The target is a DNA binding HTH domain-containing protein.

Target sequence: MIKVNELRGIIAKNGLTQSQVARKLDIVPQTFYEKMKKGIFGSDEISVMIKELHIENPMDIFFADDVT

Starting antibody Fv, numbered sequentially along each chain: VH: EVQLVESGGGLVQPGGSLRLSCAASGFTFSDYYMNWVRQAPGKGLEWVGEISPKRKSSTTHYAESVKGRFTISRDDSKNSLYLQMNSLKTEDTAVYYCARLDVYPRSPSGGDGGFDPWGQGTTVTVSS VL: DIVMTQTPLSLSVTPGQPASISCKSSQSLEDYDGYNDLNWVLQKPGQSPQRLIYEVSNRASGVPDRFSGSGSGTDFTLKISRVEAEDVGVYYCMQDYSLYTFGQGTKLEIK

Structure prediction before any mutation:
Amino acid sequence: MIKVNELRGIIAKNGLTQSQVARKLDIVPQTFYEKMKKGIFGSDEISVMIKELHIENPMDIFFADDVT
Amino acid sequence: EVQLVESGGGLVQPGGSLRLSCAASGFTFSDYYMNWVRQAPGKGLEWVGEISPKRKSSTTHYAESVKGRFTISRDDSKNSLYLQMNSLKTEDTAVYYCARLDVYPRSPSGGDGGFDPWGQGTTVTVSS
Amino acid sequence: DIVMTQTPLSLSVTPGQPASISCKSSQSLEDYDGYNDLNWVLQKPGQSPQRLIYEVSNRASGVPDRFSGSGSGTDFTLKISRVEAEDVGVYYCMQDYSLYTFGQGTKLEIK
Repeated sequence: MIKVNELRGIIAKNGLTQSQVARKLDIVPQTFYEKMKKGIFGSDEISVMIKELHIENPMDIFFADDVT
Repeated sequence: EVQLVESGGGLVQPGGSLRLSCAASGFTFSDYYMNWVRQAPGKGLEWVGEISPKRKSSTTHYAESVKGRFTISRDDSKNSLYLQMNSLKTEDTAVYYCARLDVYPRSPSGGDGGFDPWGQGTTVTVSS
Repeated sequence: DIVMTQTPLSLSVTPGQPASISCKSSQSLEDYDGYNDLNWVLQKPGQSPQRLIYEVSNRASGVPDRFSGSGSGTDFTLKISRVEAEDVGVYYCMQDYSLYTFGQGTKLEIK
């Protein structure tokens, strides 16, 4: 359950492009854009993004449950 | 000053091998993706391959035309990029450039991209 | 592989006149937000290639404002508002969306 719109905002807040974030994950930009579209990232990729994007509330972004 | 200097070009026969070097200075080499791009005489630019920065392990990618014959490596302690070229063909004749992918994770512009800088190039001639 | 197609392949321009170069990609270069992974590279006679424009429209440091880039999706354009003698060379578009591919190049000459 990834809040893709929140992640887009965090990337922009860090002054980064999506292609630059892809490079932090060591994947090509096309692959990153596909993962953004699907809303699916691996646990290792999420860990890198939390660290590199300085995400303060990662549960709100990557593990959000809309029911509560 | 950010600078890249290629060396190791020369004349080699088809089927031969050659190793190119690229010496980097003026930036933290270990943080950057590095690329090889070539230009055949009178022709356009052709991307050859890329190596990722070495945080855990370096990932490489190659153009289909060189896959299996060329190997990119880097030595971050020497600020050096390498291209090992094996099974050379006449169509590999070109000027070979190294280029840095200008992706800087802490840039406030966020718009830095593309290849910058490029080296001066080193010439490889594959001929009988 | 993403194919990049430039037109024209050669331009001859009177100094002070505008120039326009088209670059078409075989697939969209857009990210999730509609930004495009498209760059322009200039190679002046006898020199190494140099970055000219990145991410469609951002001029590299030292590039005069007479150079401008535009476009999105699969269609991109480089414009020079007033060509000067120092602008001669070969212009390449390059995608960095999926690895890297260059266009064929456009040779700009002065009449």

All structures and binding effects here are computed predictions, not measurements.

## Mutant 1

The changes are heavy Leu101 to Tyr, heavy Tyr104 to Glu, heavy Gly113 to Asp and light Tyr32 to Gln. The leucine rests against target Arg23, and light Tyr32 touches target Val4, Arg8, Gln18, Met36 and Lys37; the others have no stable contact.

This set is expected to improve binding and becomes the working design. Heavy Tyr101 stays against target Arg23, heavy Asp113 hydrogen-bonds to target Gln20, and light Gln32 bonds to target Gln18 and the backbone of target Tyr33. Added polar pairing may suit this glutamine-rich surface, though no single change can be credited.

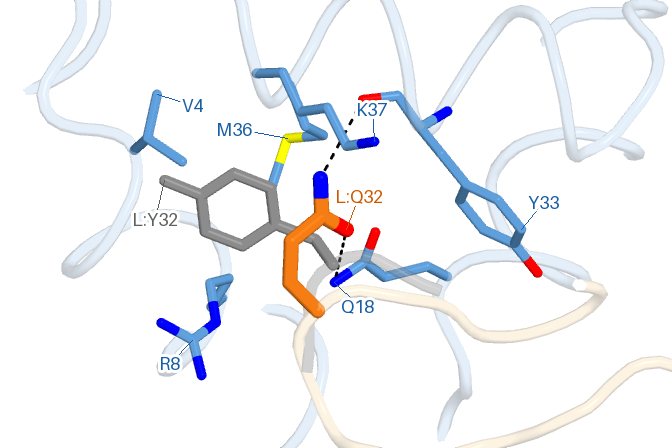
Light Tyr32 to Gln (old side chain gray, new orange), with target residues including Arg8, Gln18 and Tyr33 in blue. In every panel, a dashed line is a polar contact in that particular model; a bond that most other predictions lack is treated as absent in the text.

## Mutant 2

Heavy Tyr33 to Asp replaces a ring that lies on target Arg23 and hydrogen-bonds to its backbone and to target Asp26. Heavy Gly110 to Tyr and light Asp31 to Ser replace partners of target Gln20 and of target Gln18 and Tyr33, respectively.

Given these changes, the mutant is expected to fall far short of the working design. Heavy Asp33 forms a salt bridge with target Arg23 but sits near target Asp26, where repulsion may outweigh that gain.

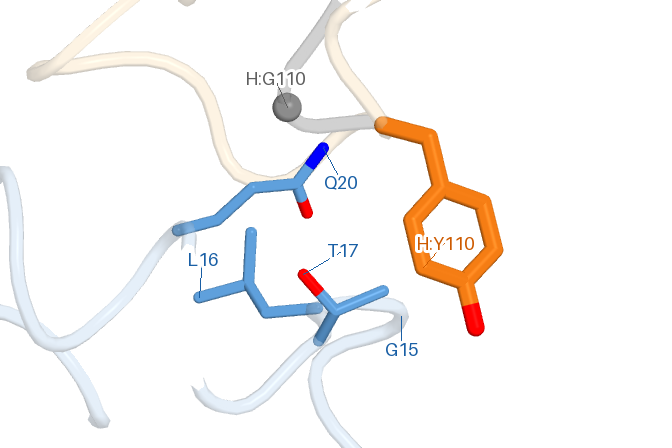
Heavy Gly110 to Tyr, with target Gly15, Leu16, Thr17 and Gln20.

## Mutant 3

Heavy Tyr33 to Asn and heavy Tyr101 to Leu replace two rings lying against target Arg23.

Introduce both and you get a predicted decline in binding. The asparagine only grazes target Asp26, and the leucine finds no lasting partner. A new salt bridge from heavy Asp102 to target Arg23 apparently cannot replace the lost packing.

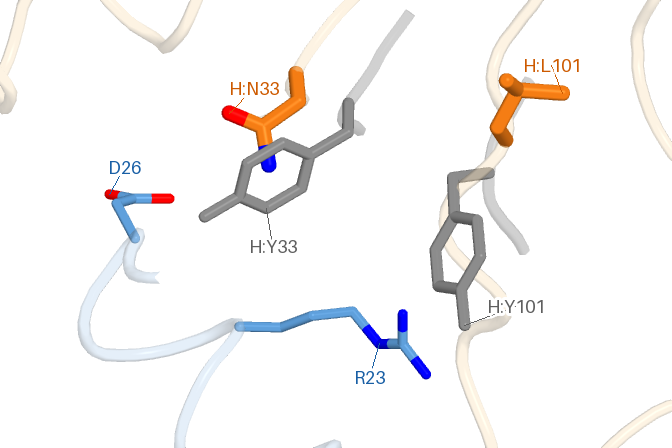
Heavy Tyr33 to Asn and heavy Tyr101 to Leu, with target Arg23 and Asp26.

## Mutant 4

Heavy Pro105 to His comes with light Glu55 to Gln and light Tyr100 to Trp. The proline's backbone bonds to target Lys24, the glutamate brushes target Thr17, and the tyrosine hydrogen-bonds to target Arg23.

According to the prediction, this mutant binds far worse than the working design. The glutamine bonds to target Thr17, but the histidine loses contact and the tryptophan only leans on target Arg23. Lost hydrogen bonds, including one from heavy Gly111 to target Gln20, may be responsible.

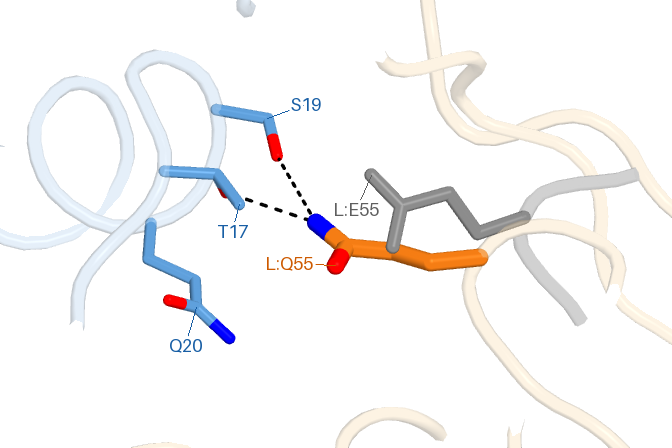
Light Glu55 to Gln, with target Thr17, Ser19 and Gln20.

## Mutant 5

The changes are heavy Ser57 to Asn and light Tyr97 to His. The serine skims target Asp26, while the tyrosine lies against target Gln30 and Tyr33 and shares a backbone hydrogen bond with the former.

In this mutant, predicted binding is greatly diminished. No reliable bound arrangement emerges, so contacts cannot explain the drop.

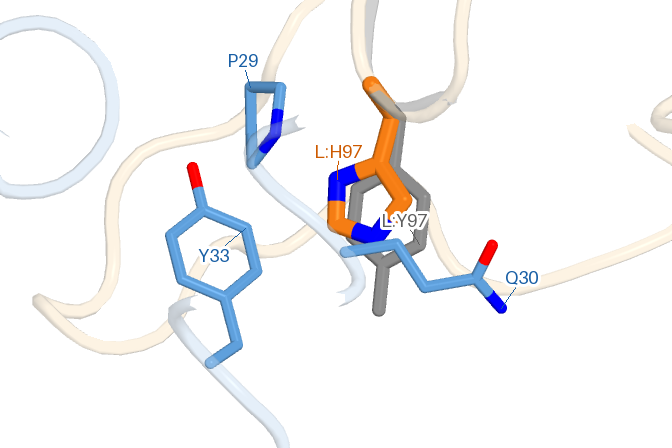
Light Tyr97 to His, overlaid on the earlier pose, with target Pro29, Gln30 and Tyr33.

## Mutant 6

Heavy Tyr33 to Lys and light Tyr100 to Glu replace two hydrogen-bond partners of target Arg23. Light Asp31 to Phe replaces a residue touching target Gln18 and Tyr33.

With these in place, binding is expected to decrease sharply relative to the working design. The modelled placement is uncertain, though a lysine near target Arg23 could be repelled.

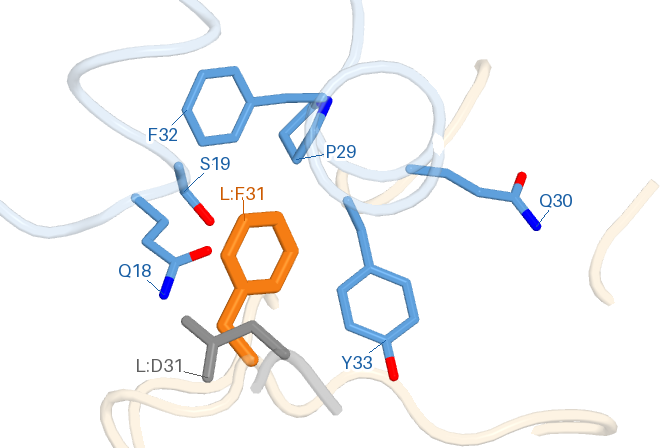
Light Asp31 to Phe, with target residues including Gln18, Gln30 and Tyr33.

## Mutant 7

Heavy Tyr33 to Asn, at the contact with target Arg23 and Asp26, joins light Tyr97 to Phe, at target Gln30 and Tyr33.

The pair is expected to weaken binding. Phenylalanine keeps the old contacts, but asparagine hardly reaches the target, and heavy Glu50 loses its salt bridge to target Arg23. The heavy change is the likelier cause, echoing mutant 3.

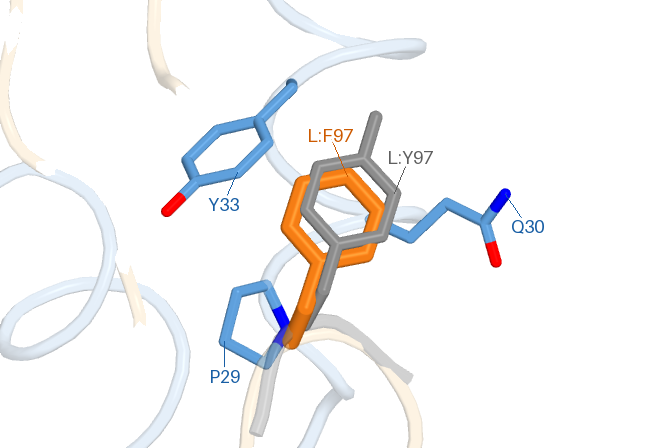
Light Tyr97 to Phe, with target Pro29, Gln30 and Tyr33.

## Mutant 8

Heavy Tyr33 to Asn, heavy Tyr101 to Leu and heavy Val103 to Phe all replace residues resting on target Arg23. Light Tyr97 to Ile replaces the ring at target Gln30 and Tyr33.

Given all four, predicted binding falls far below that of the working design. The complex is too uncertain to interpret, although the first two changes were already unfavorable together.

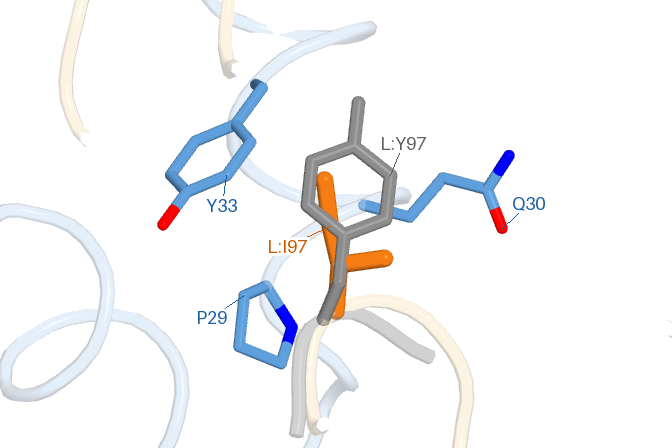
Light Tyr97 to Ile, overlaid on the earlier pose, with target Pro29, Gln30 and Tyr33.

## Mutant 9

The changes are heavy Arg55 to Tyr, light Asp33 to Gln and light Tyr97 to Val. The arginine has no stable partner, the aspartate forms a salt bridge with target Arg8 and bonds to target Gln18, and light Tyr97 touches target Gln30 and Tyr33.

Make these changes and you get a large predicted decline. Heavy Tyr55 stays unengaged and the valine keeps the same partners, but the glutamine merely rests on target Arg8. Losing the charge pair is a plausible cause.

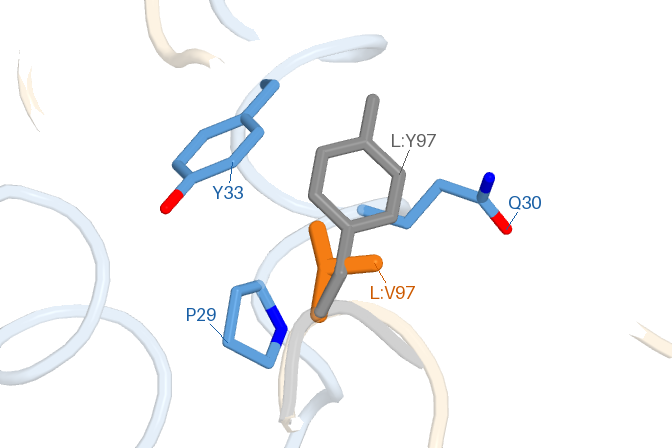
Light Tyr97 to Val, with target Pro29, Gln30 and Tyr33.

## Mutant 10

Heavy Tyr101 to Asp replaces a ring on target Arg23, and heavy Pro108 to Tyr replaces a residue grazing target Asn14, Gly15 and Leu16.

The prediction has this mutant binding much worse than the working design. Without a dependable structure, lost packing on target Arg23 is only a guess at the reason.

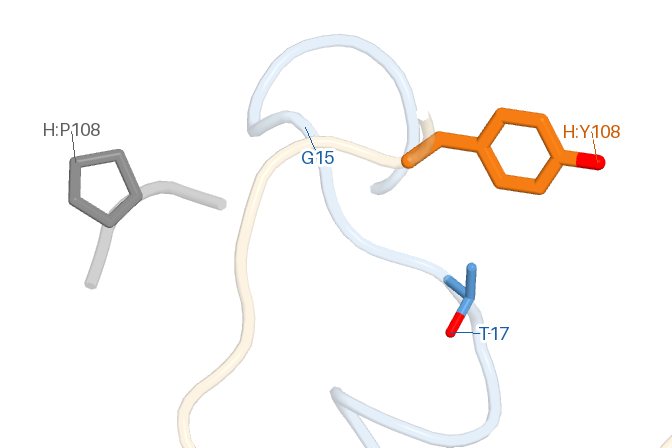
Heavy Pro108 to Tyr, overlaid on the earlier pose, with target Gly15 and Thr17.

## Mutant 11

This mutant combines heavy Tyr101 to Asp, heavy Ser109 to Tyr, light Asp33 to Thr and light Asp37 to Met. In order, the old residues touch target Arg23; target Gly15, Leu16 and Gln20 (faintly); target Arg8 and Gln18; and target Tyr33.

Predicted binding is strongly diminished. No trustworthy placement results, but the changes remove side chains that probably anchor both chains.

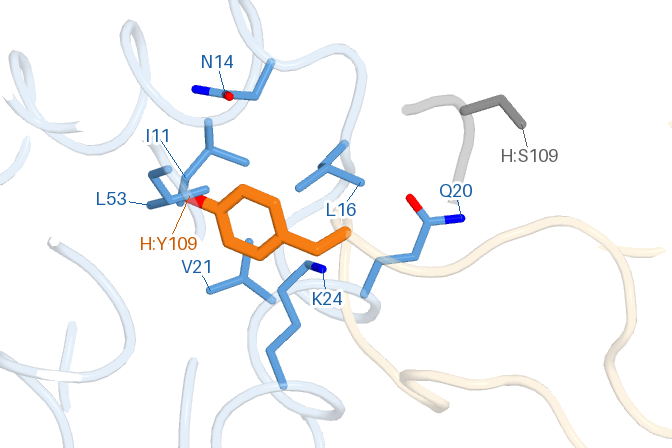
Heavy Ser109 to Tyr, overlaid on the earlier pose, with target residues including Leu16, Gln20 and Lys24.

## Mutant 12

Heavy Tyr101 to Trp, heavy Asp113 to Ser and light Tyr97 to Phe replace partners of target Arg23, target Gln20, and target Gln30 and Tyr33, respectively.

Once these are made, binding is expected to stay about level with the working design, which is retained. Both new rings keep their contacts, suggesting that these aromatic swaps are tolerated. The serine loses the bond to target Gln20, perhaps offset by light Asp37 now touching target Pro29.

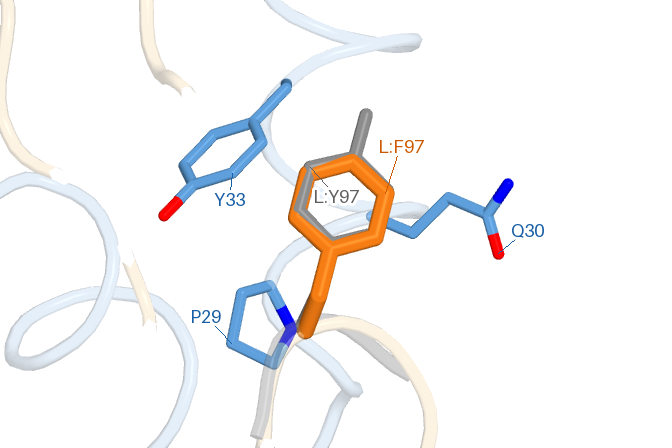
Light Tyr97 to Phe, with target Pro29, Gln30 and Tyr33.

## Mutant 13

The changes are heavy Tyr33 to His and heavy Val103 to Thr. Both old residues lie against target Arg23, and the tyrosine also bonds to its backbone and to target Asp26.

The pair is expected to improve binding and is carried into the working design. Both new residues stay on target Arg23, and heavy Ser52 now meets target Asp26. Histidine retains a ring, unlike Asp, Asn or Lys, which may explain its acceptance, but the contacts do not clearly explain the gain.

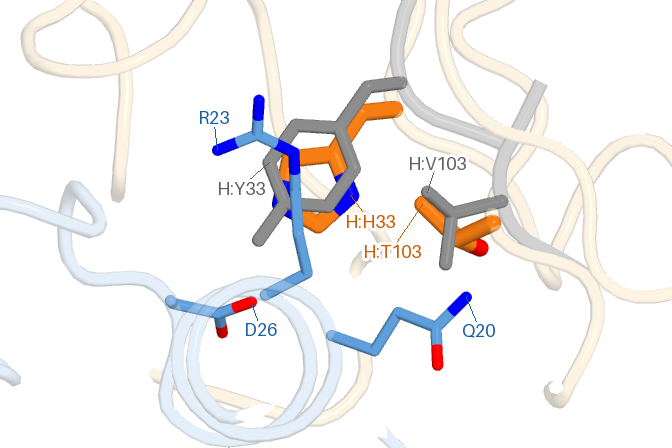
Heavy Tyr33 to His and heavy Val103 to Thr, with target Gln20, Arg23 and Asp26.

## Mutant 14

Light Asp96 to Tyr replaces a residue brushing target Arg23 and Pro29, and light Ser98 to Lys replaces one hydrogen-bonded to target Gln30.

Given both, the mutant is expected to roughly equal the working design, and it is not adopted. The tyrosine remains peripheral, while the lysine lies along target Val28 and Gln30 without the hydrogen bond, possibly an even trade.

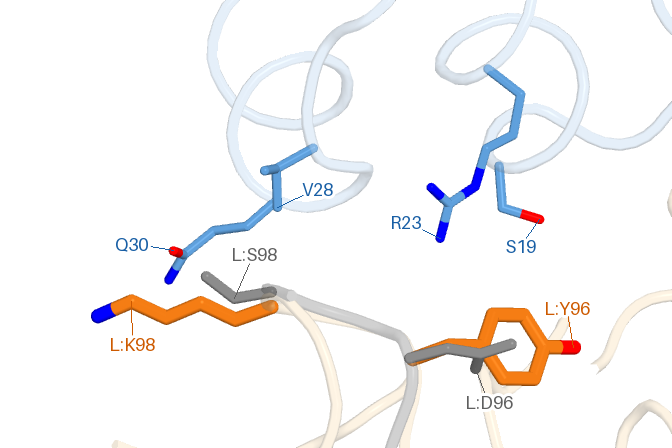
Light Asp96 to Tyr and light Ser98 to Lys, with target Ser19, Arg23, Val28 and Gln30.

## Mutant 15

Light Asp96 to Tyr and light Ser98 to Lys return, joined by heavy Asp112 to Gln at a position just grazing target Gln20.

Introduce all three and you get a predicted improvement, and a new working design. The light changes make the same contacts as in mutant 14, while the heavy Gln112 backbone and heavy Thr103 now hydrogen-bond to target Gln20. That comparison isolates heavy Gln112 as the deciding change in this background. Because its bond uses the backbone, it may act by repositioning the loop.

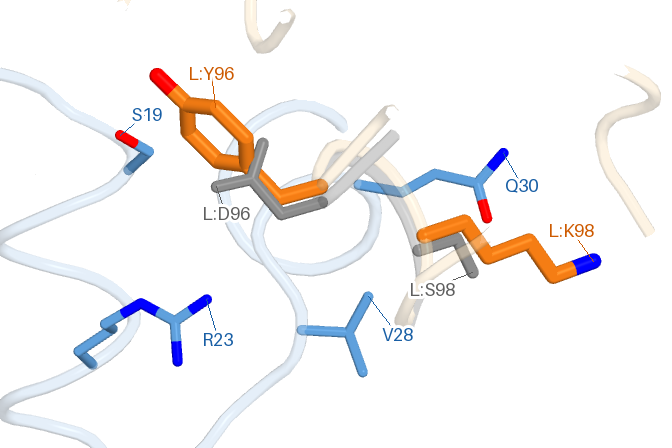
Light Asp96 to Tyr and light Ser98 to Lys, with target Ser19, Arg23, Val28 and Gln30.

## Mutant 16

The changes are heavy Arg55 to Trp, heavy Pro105 to His, light Tyr35 to His and light Lys98 to Phe. The arginine by now forms a salt bridge with target Asp26; the others touch target Leu16, target Thr17, and target Val28 and Gln30, respectively.

According to the prediction, this mutant binds worse than the working design. The light positions keep their partners, and heavy His105 meets target Lys24. The salt bridge disappears, as do bonds from heavy Thr103 and Glu104 to target Gln20, probably outweighing contacts gained elsewhere.

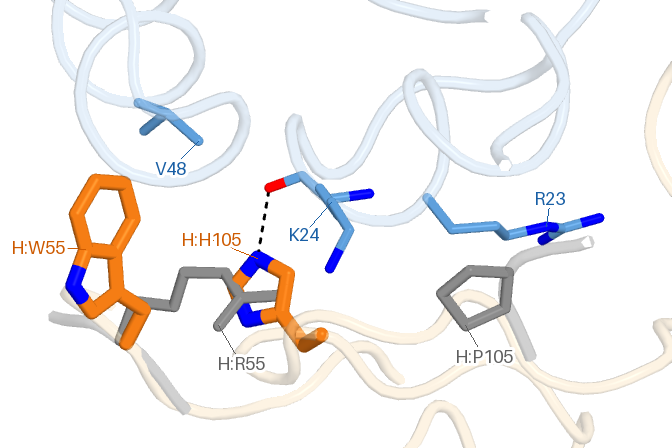
Heavy Pro105 to His and heavy Arg55 to Trp, with the old binder overlaid on the new pose near target Arg23, Lys24 and Val48.

## The final design

Mutant 15 is the best overall, predicted to bind far better than the start. Its new residues are heavy His33, Tyr101, Thr103, Glu104, Gln112 and Asp113, and light Gln32, Tyr96 and Lys98.

Final sequence: VH: EVQLVESGGGLVQPGGSLRLSCAASGFTFSDYHMNWVRQAPGKGLEWVGEISPKRKSSTTHYAESVKGRFTISRDDSKNSLYLQMNSLKTEDTAVYYCARYDTEPRSPSGGQDGFDPWGQGTTVTVSS VL: DIVMTQTPLSLSVTPGQPASISCKSSQSLEDQDGYNDLNWVLQKPGQSPQRLIYEVSNRASGVPDRFSGSGSGTDFTLKISRVEAEDVGVYYCMQYYKLYTFGQGTKLEIK

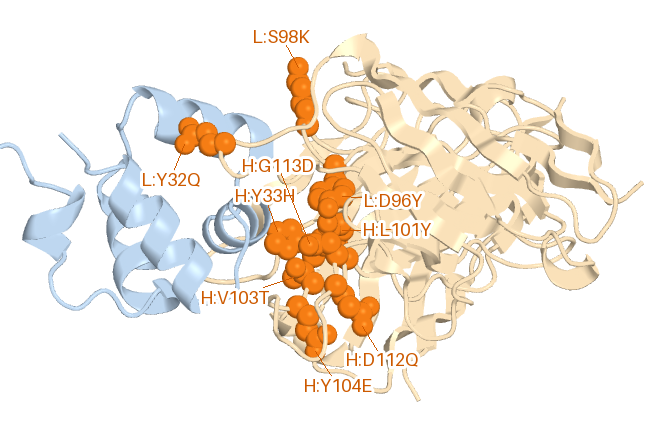
The final complex, with the target pale blue, the binder pale orange and the changed side chains as orange spheres.

The predictions favor surrounding target Arg23 with rings at heavy 33 and 101, an acid at heavy 50 and a hydrogen-bonding tyrosine at light 100. They also favor hydrogen bonds to target Gln20 from heavy Thr103, heavy Asp113 and the nearby loop backbone. Opposite charges appear useful where light Asp33 meets target Arg8 and heavy Arg55 meets target Asp26, and Tyr or Phe at light 97 suits target Gln30 and Tyr33.

The predictions disfavor Asp, Asn or Lys at heavy 33, Asp at heavy 101, losing the acid at light 33, replacing light Tyr100 with Trp or Glu, and His, Ile or Val at light 97. Each was tried alongside other changes, so these cautions remain inferences.